Interviewer: A tryptophan in a loop marks the site on this target, a Suppressor of fused-like domain-containing protein from the Terrabacteria group.

The target is: MTDNKTKGGQDIIRSTPEERGWVIPEQDSEIREAVEAHVERFLGPSSSVWHEIVSDLVHIDVYKFEPTPERPFLTLVTSGMSDLPMTVPEGMEGAARAELLICLPPEWPLGQLGDSTTQGELADFNNYWPIQTLKFLARLPHQNRTWLGWGHSIPLGDSENPIANTDFIGCVIGPAITMPDEFVGLEIGDKVVWFYAIYPVFPEEMQFKIDTPNGGDALFELFEQAGVSELVDVNRKNVCL

The starting 72-residue minibinder is: MMSLFELLFRLENMIEILEGNDGVSEKLKEEFIDLYKQLLKAMENEDEVDYDEYKDYIDKLMDLSKEIEDEI

The predicted pose of the binder on its target:
Amino acid sequence: MTDNKTKGGQDIIRSTPEERGWVIPEQDSEIREAVEAHVERFLGPSSSVWHEIVSDLVHIDVYKFEPTPERPFLTLVTSGMSDLPMTVPEGMEGAARAELLICLPPEWPLGQLGDSTTQGELADFNNYWPIQTLKFLARLPHQNRTWLGWGHSIPLGDSENPIANTDFIGCVIGPAITMPDEFVGLEIGDKVVWFYAIYPVFPEEMQFKIDTPNGGDALFELFEQAGVSELVDVNRKNVCL
Amino acid sequence: MMSLFELLFRLENMIEILEGNDGVSEKLKEEFIDLYKQLLKAMENEDEVDYDEYKDYIDKLMDLSKEIEDEI
């Protein structure tokens, strides 16, 4: 029994699903422990964790890593998304397990350890949306029986209803360019957990990506030329204007 | 109009309030969480967000929120 190693706390195993088909999260301590150890190896110990309160299929945690001299920004990384394989096309089993990350300016108002999402800075969705985005996207492939991989686009709003107080309307899944290459793929026996970054995007960037042949490659080339990374800047240049 | 994305954030906040408040009956807490789970299940089958389709869930959850606040 490996129930004493989880940083996200030890959950009581629910003995029965809800009548309406609620699925008790599968506990796979080997993968979760390996993911958390991998992330700690590259980013050090986390300073905070946000636990998902109501969990179906998987239990998603978001870990916060403080700025360092080498990485002078906040990093948020999911754990639990890879506890189950995503529903991938036949022959793509090597892409079935992933975790997500995003980076924020060091002054982003995320409160302090132990702060509630009902009080203080995290009660303001203008501050919380990066955490919500990670939780939502990490659950999405399991809930909808699909998968997330490099180059996938996820609309989360539109020009009339953007994300919080930003002009972003969705995300594209892309590379964690601020991390060393050895971070992005974690081998566990015959399984691989891929670590992708979330790139919030403007309406024109999403449309360009959808309309352009090889649009993911084309968009990320524009991002490279403009210096856009997984470090969120809500005032960054829209590379498609 | 609030995006469904932001609405989910607000509903999760109510659940956190329920978990931290001993004064709210277990029945009321269970009713809120059950209806929230029903909303999540309804969303599994939709390719597009249509706020009018979710309005009945939202109205019920907001009514329960008021009832919960009366118990606090």

How do they meet?

Designer: The binder's first helix lies along target residues including Phe125, Phe136 and Ile53, while its second reaches the target's Val54 and that tryptophan, Trp22. Every structure and binding effect here is computed, not measured in a laboratory.

Interviewer: The first design combines Gly20→Glu and Glu44→Arg. Binder Gly20, in helix 1, has no stable partner; loop residue Glu44 touches target Gln143 and pairs with Arg145, but sits near Asp56. Is binding diminished?

Designer: No, predicted binding is enhanced, making this the running best. Glu20 hydrogen-bonds to target Ser116 and Thr118, while Arg44 forms a salt bridge with Asp56 and touches Leu57. Replacing repulsion with attraction plausibly helps, though both mutations arrive together.

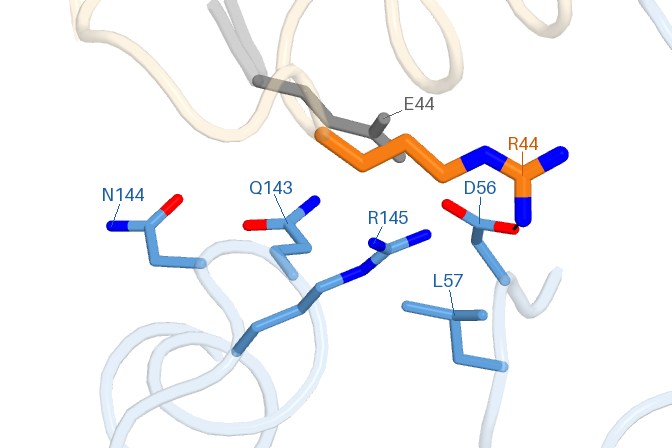
Glu44→Arg near Asp56 and Arg145, with the old side chain gray, the new orange and target residues blue. Throughout, dashed lines are the polar contacts of just the one model drawn; only those that persist from model to model count as bonds in the text.

Interviewer: Would Glu20→Thr, replacing that partner of target Ser116 and Thr118, be a step backward?

Designer: More like standing still, in the prediction, so Glu20 stays. Threonine makes no lasting contact, suggesting those hydrogen bonds matter little and Arg44 explains the earlier gain.

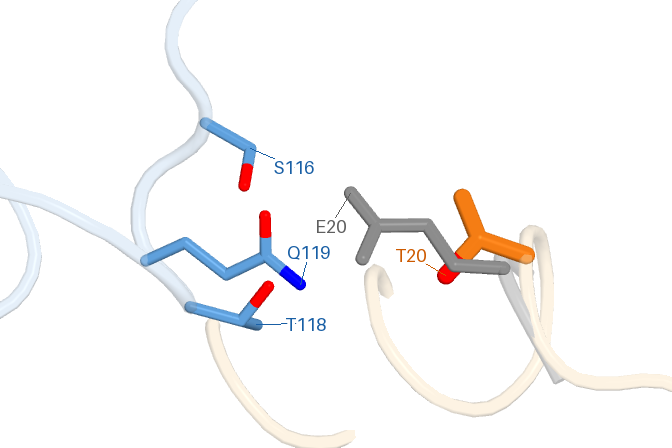
Glu20→Thr beside target Ser116 and Thr118.

Interviewer: How would binding shift with Ser3→Asn, at a loop position without steady contacts, plus Arg44→Ser, replacing target Asp56's partner?

Designer: It is predicted to weaken. Asn3 hydrogen-bonds to the target backbone at Leu156 and Asn161, and Ser44 touches Gln143, but the binder shifts, losing Glu20's hydrogen bonds. The missing salt bridge is a likely cause, though not isolated here.

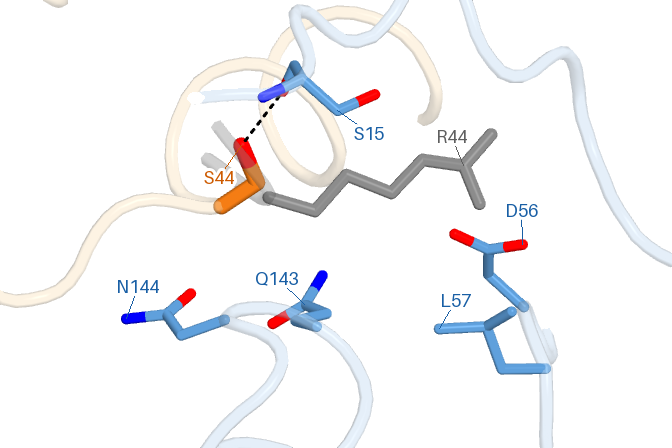
Arg44→Ser near target Asp56 and Gln143.

Interviewer: Binder Tyr36, in helix 2, rests against target Val54. How would Tyr36→Lys change engagement?

Designer: It weakens predicted engagement, and no reliable placement emerges. An aromatic ring probably covers that nonpolar valine better than a flexible, charged chain.

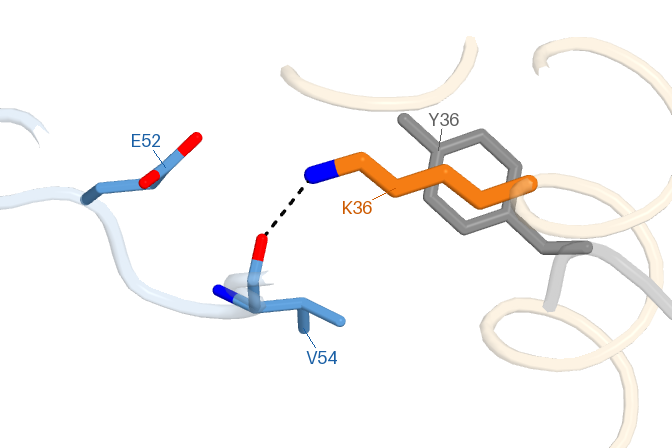
Tyr36→Lys near target Glu52 and Val54.

Interviewer: Neighboring Lys37 lies against target Trp22 and Val54. Is Lys37→Thr likely to hurt?

Designer: No, the modelled interaction stays about the same, and Lys37 remains. Threonine only grazes Val54, while binder Met43 gains contact with target Gln143. Reaching the tryptophan from here seems optional.

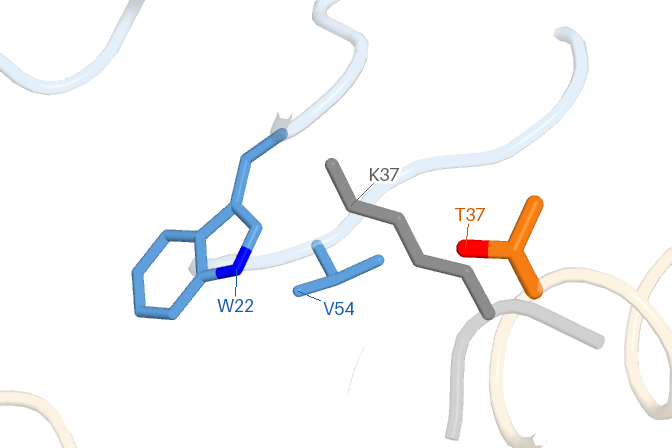
Lys37→Thr beside target Trp22 and Val54.

Interviewer: In helix 1, Phe5 nestles among target Phe125, Gln132, Thr133, Phe136 and Leu156, and Ile17 touches target Thr118. Do Phe5→Tyr and Ile17→Gln diminish binding?

Designer: No, predicted binding is about level, and neither is kept. Both preserve their contacts, and Tyr5 adds target Ile163 and a backbone hydrogen bond to Gln132. Extra contacts need not mean improvement.

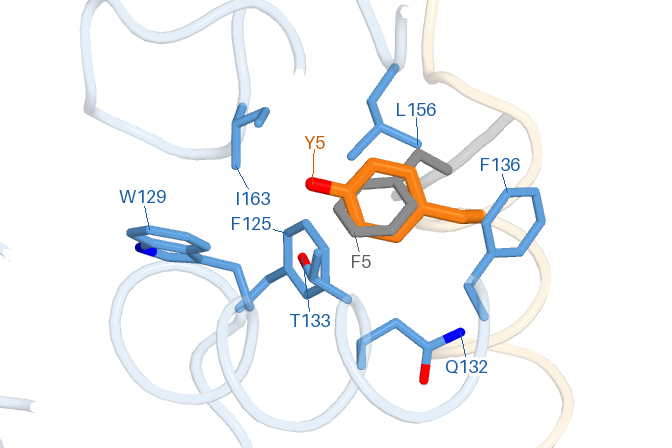
Phe5→Tyr among target Phe125, Phe136 and Ile163.

Interviewer: Binder Arg44 meets target Asp56 and Leu57. Would Arg44→Asn alone be a step backward?

Designer: Yes, predicted binding worsens, with no dependable arrangement of the complex. Short, neutral asparagine cannot supply the salt bridge, which probably explains it.

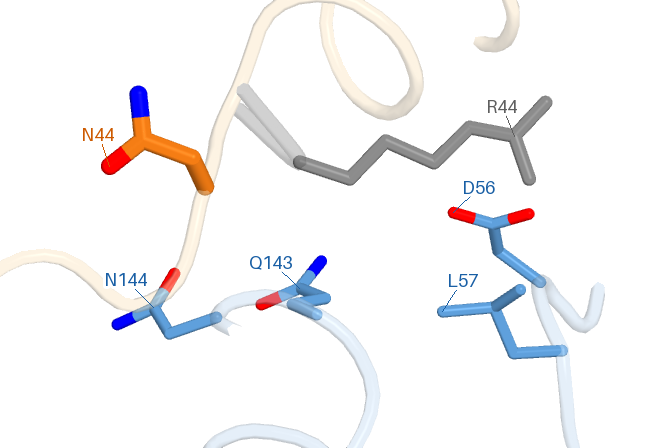
Arg44→Asn, laid onto the earlier pose, near target Asp56 and Leu57.

Interviewer: How would binding shift with Phe5→Leu, facing target Phe125 and Phe136, plus Asp47→Asn, at a loop position lacking a stable partner?

Designer: It is predicted to strengthen, and both enter the running best. The binder shifts: Leu5 keeps both phenylalanines but releases Leu156, and target Gln132 gains packing from binder Phe9 and a hydrogen bond from binder Glu12. Smaller leucine may let the helix settle, but Asn47 could contribute.

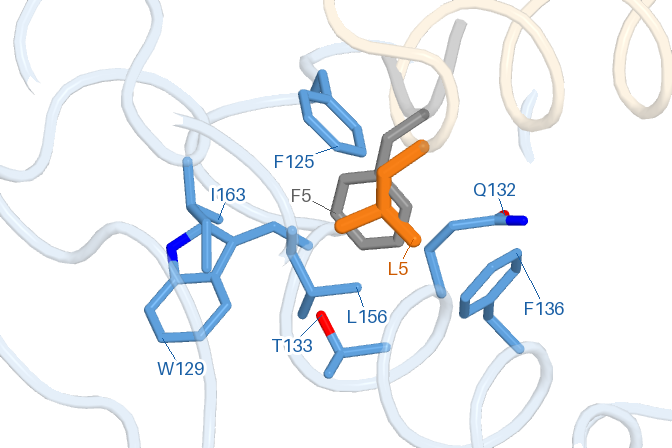
Phe5→Leu among target Phe125, Gln132 and Phe136.

Interviewer: Binder Arg44 still pairs with target Asp56. How would Arg44→Met change engagement?

Designer: It weakens modelled engagement. The binder moves, and methionine lies against target Asn144. Length without charge appears insufficient.

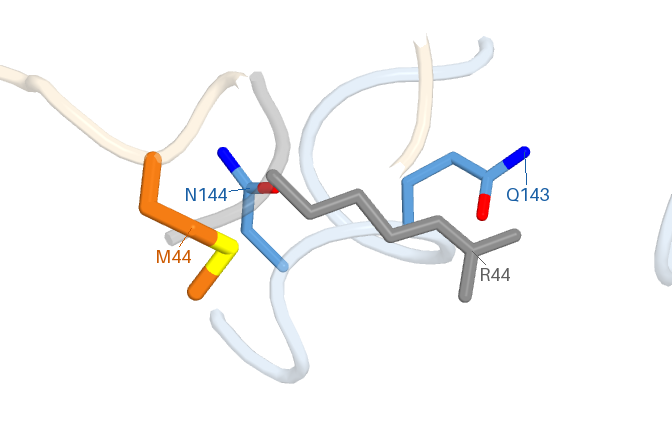
Arg44→Met near target Gln143 and Asn144, with the old binder laid onto the new pose.

Interviewer: Is Arg44→Gln, at that same Asp56 contact, likely to hurt?

Designer: Yes, it is expected to. The pose shifts, and glutamine merely brushes target Asn144. Polarity apparently cannot replace the positive charge either.

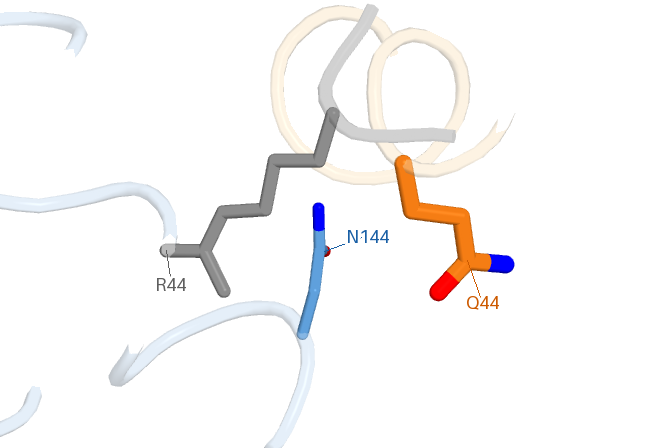
Arg44→Gln near target Asn144, with the old binder laid onto the new pose.

Interviewer: Glu12, in helix 1, hydrogen-bonds to target Gln132 and forms a salt bridge with Lys135. Is binding diminished by Glu12→Leu?

Designer: Yes, greatly diminished in the prediction, with no trustworthy placement. Leucine can make neither interaction, so this glutamate looks like a polar anchor.

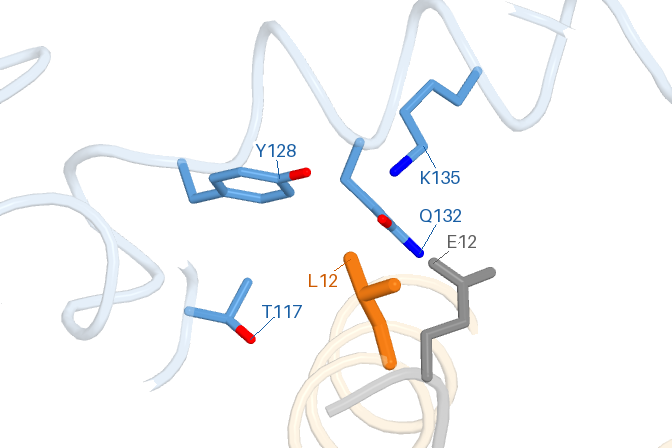
Glu12→Leu near target Gln132 and Lys135.

Interviewer: Further along that helix, Glu19 leans on target Ile53. Would Glu19→Gly be a step backward?

Designer: No, computed binding roughly stands still, and glycine is not adopted. The contact disappears, the pose shifts, and binder Glu16 stops packing against target Thr118. Glu19 seemingly contributes little.

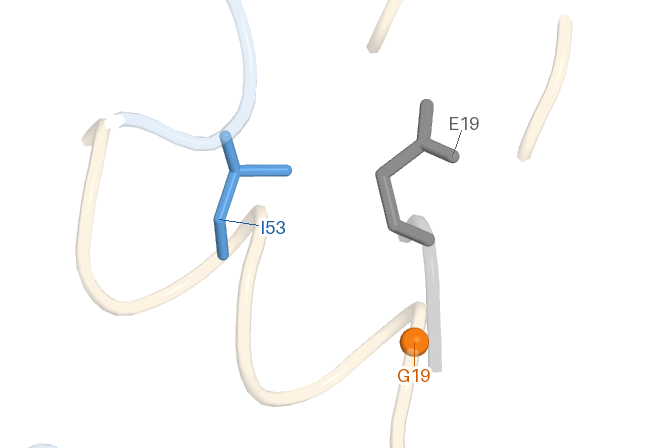
Glu19→Gly beside target Ile53.

Interviewer: Binder Glu16 touches target Ile53 and Thr118 and hydrogen-bonds to Ser116 and Thr117. Leu40, in helix 2, touches target Trp22 and Asp56. How would binding shift with Glu16→Asp and Leu40→Phe?

Designer: It is predicted to weaken, in a different pose. Asp16 retains only Ile53; Phe40 meets target Phe136, Arg139, Leu140 and Gln143, with a backbone hydrogen bond to Asn144. Either aspartate's shorter reach or phenylalanine's bulk could be responsible.

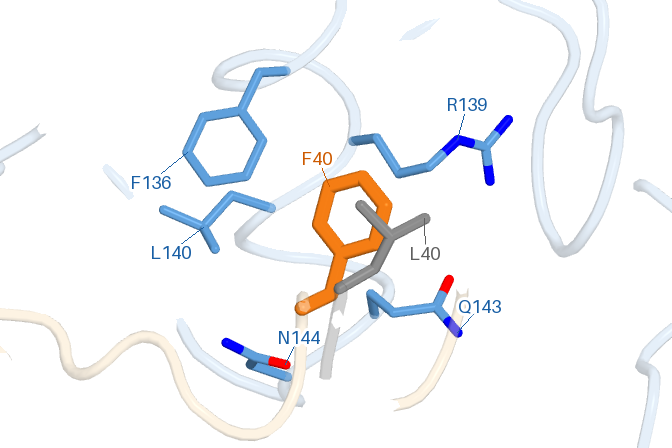
Leu40→Phe near target Phe136 and Arg139, with the old binder laid onto the new pose.

Interviewer: How would Glu19→His, at the contact with target Ile53, change engagement?

Designer: It strengthens predicted engagement and joins the running best. The pose shifts, with histidine still against Ile53. Its ring may fit better, though the unchanged partner leaves the reason uncertain.

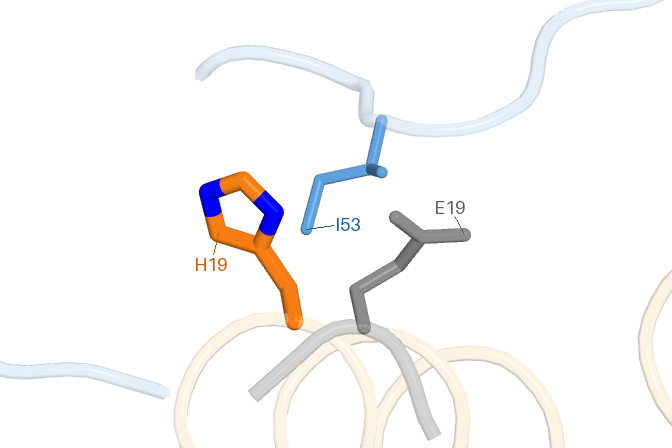
Glu19→His beside target Ile53.

Interviewer: Binder Leu40 rests on target Trp22 and Asp56. Is Leu40→Lys likely to hurt?

Designer: Yes, the modelled interaction suffers badly. Lysine lands near target Arg139, suggesting repulsion between positive charges. The binder shifts, its Leu4 leaving target Phe136 and its Glu12 losing the hydrogen bond to Gln132.

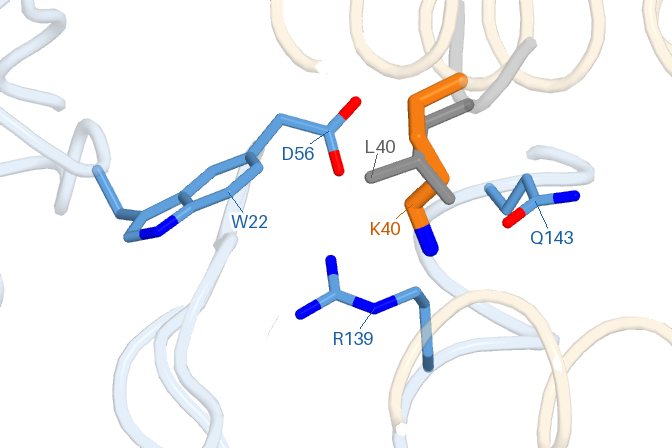
Leu40→Lys near target Trp22, Asp56 and Arg139.

Interviewer: Val49, in a binder loop, makes no lasting target contact. Does Val49→Asn diminish binding?

Designer: No, predicted binding is enhanced, giving a new running best. Asn49 has no steady partner either, and binder Asn13 loses its hydrogen bond and packing with target Thr117. The contacts do not explain this gain.

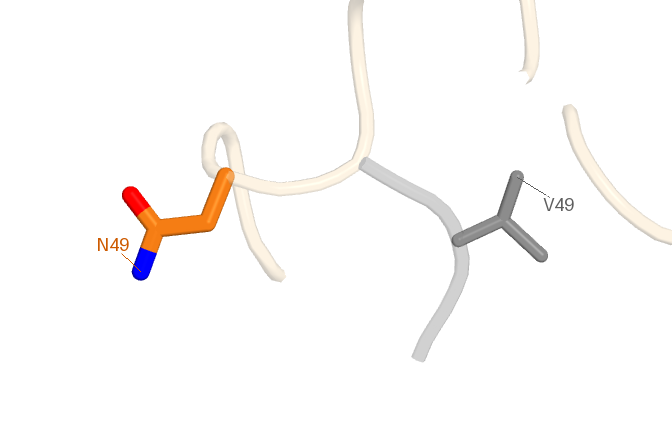
Val49→Asn, with the old binder laid onto the new pose and no target residue nearby.

Interviewer: Glu30 in helix 2 and Glu67 in helix 3 also lack stable target partners. Would Glu30→Gln with Glu67→Lys be a step backward?

Designer: More like standing still, by prediction, and neither is kept. Both replacements stay off the interface, which probably explains it.

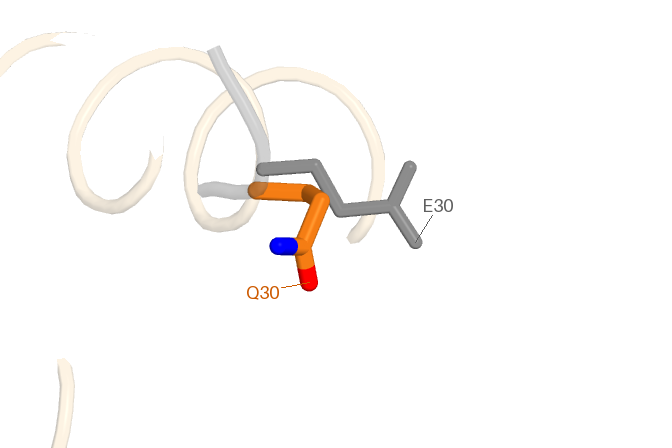
Glu30→Gln, with no target residue close enough to draw.

Interviewer: Binder Asn13 grazes target Thr117 and Thr118, while Lys37 touches target Trp22 and Val54. How would binding shift with Asn13→Thr and Lys37→Leu?

Designer: It is not expected to shift much, so the running best stands. Thr13 hydrogen-bonds to Thr117, while Leu37 keeps only Val54. Gains and losses may cancel, or both positions may simply be tolerant.

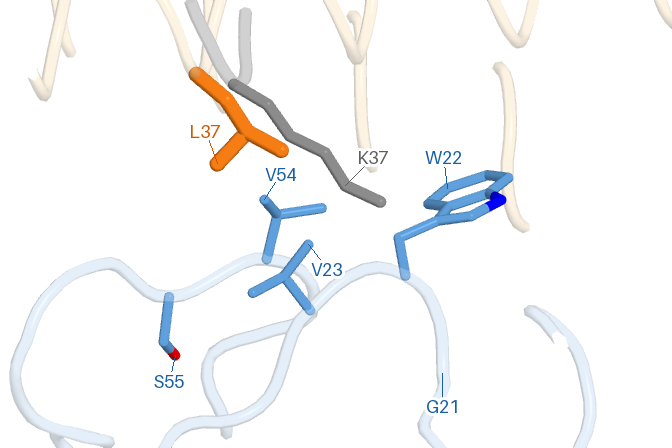
Lys37→Leu near target Trp22 and Val54.

Interviewer: Which design is best overall?

Designer: The one carrying Phe5→Leu, Glu19→His, Gly20→Glu, Glu44→Arg, Asp47→Asn and Val49→Asn. It is predicted to be far better than the start, with a confidently modelled interface.

Its sequence is: MMSLLELLFRLENMIEILHENDGVSEKLKEEFIDLYKQLLKAMRNENENDYDEYKDYIDKLMDLSKEIEDEI

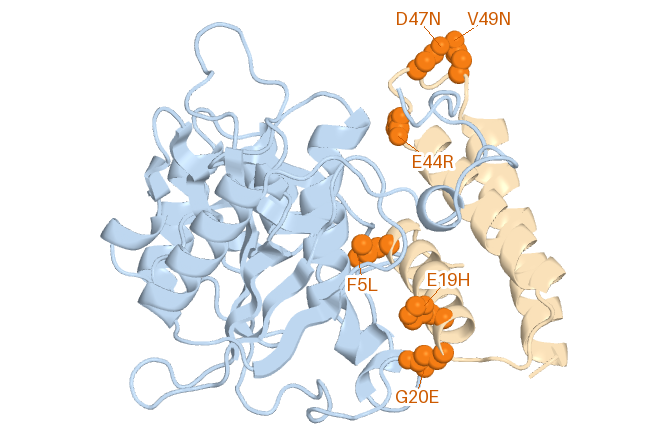
The final complex, with the target pale blue, the binder pale orange and side chains differing from the start as orange spheres.

Interviewer: What does this target want from a binder?

Designer: The predictions favor two charged anchors: binder Glu12 facing target Lys135 and Gln132, and binder Arg44 facing target Asp56. They also favor nonpolar packing, with binder Leu5 against target Phe125 and Phe136, Tyr36 against target Val54, and leucine at position 40. Binder Leu8, Phe9 and Ile15 add packing, though no mutation probes them. Beside target Ile53, histidine is preferred at binder position 19 and, less certainly, glutamate at 16.

Binder positions 20 and 37 look tolerant, and asparagine is favored at 49 without an evident contact. The predictions argue against neutral replacements for Arg44, leucine in place of Glu12, and lysine at 36 or, especially, at 40 near the target's Arg139.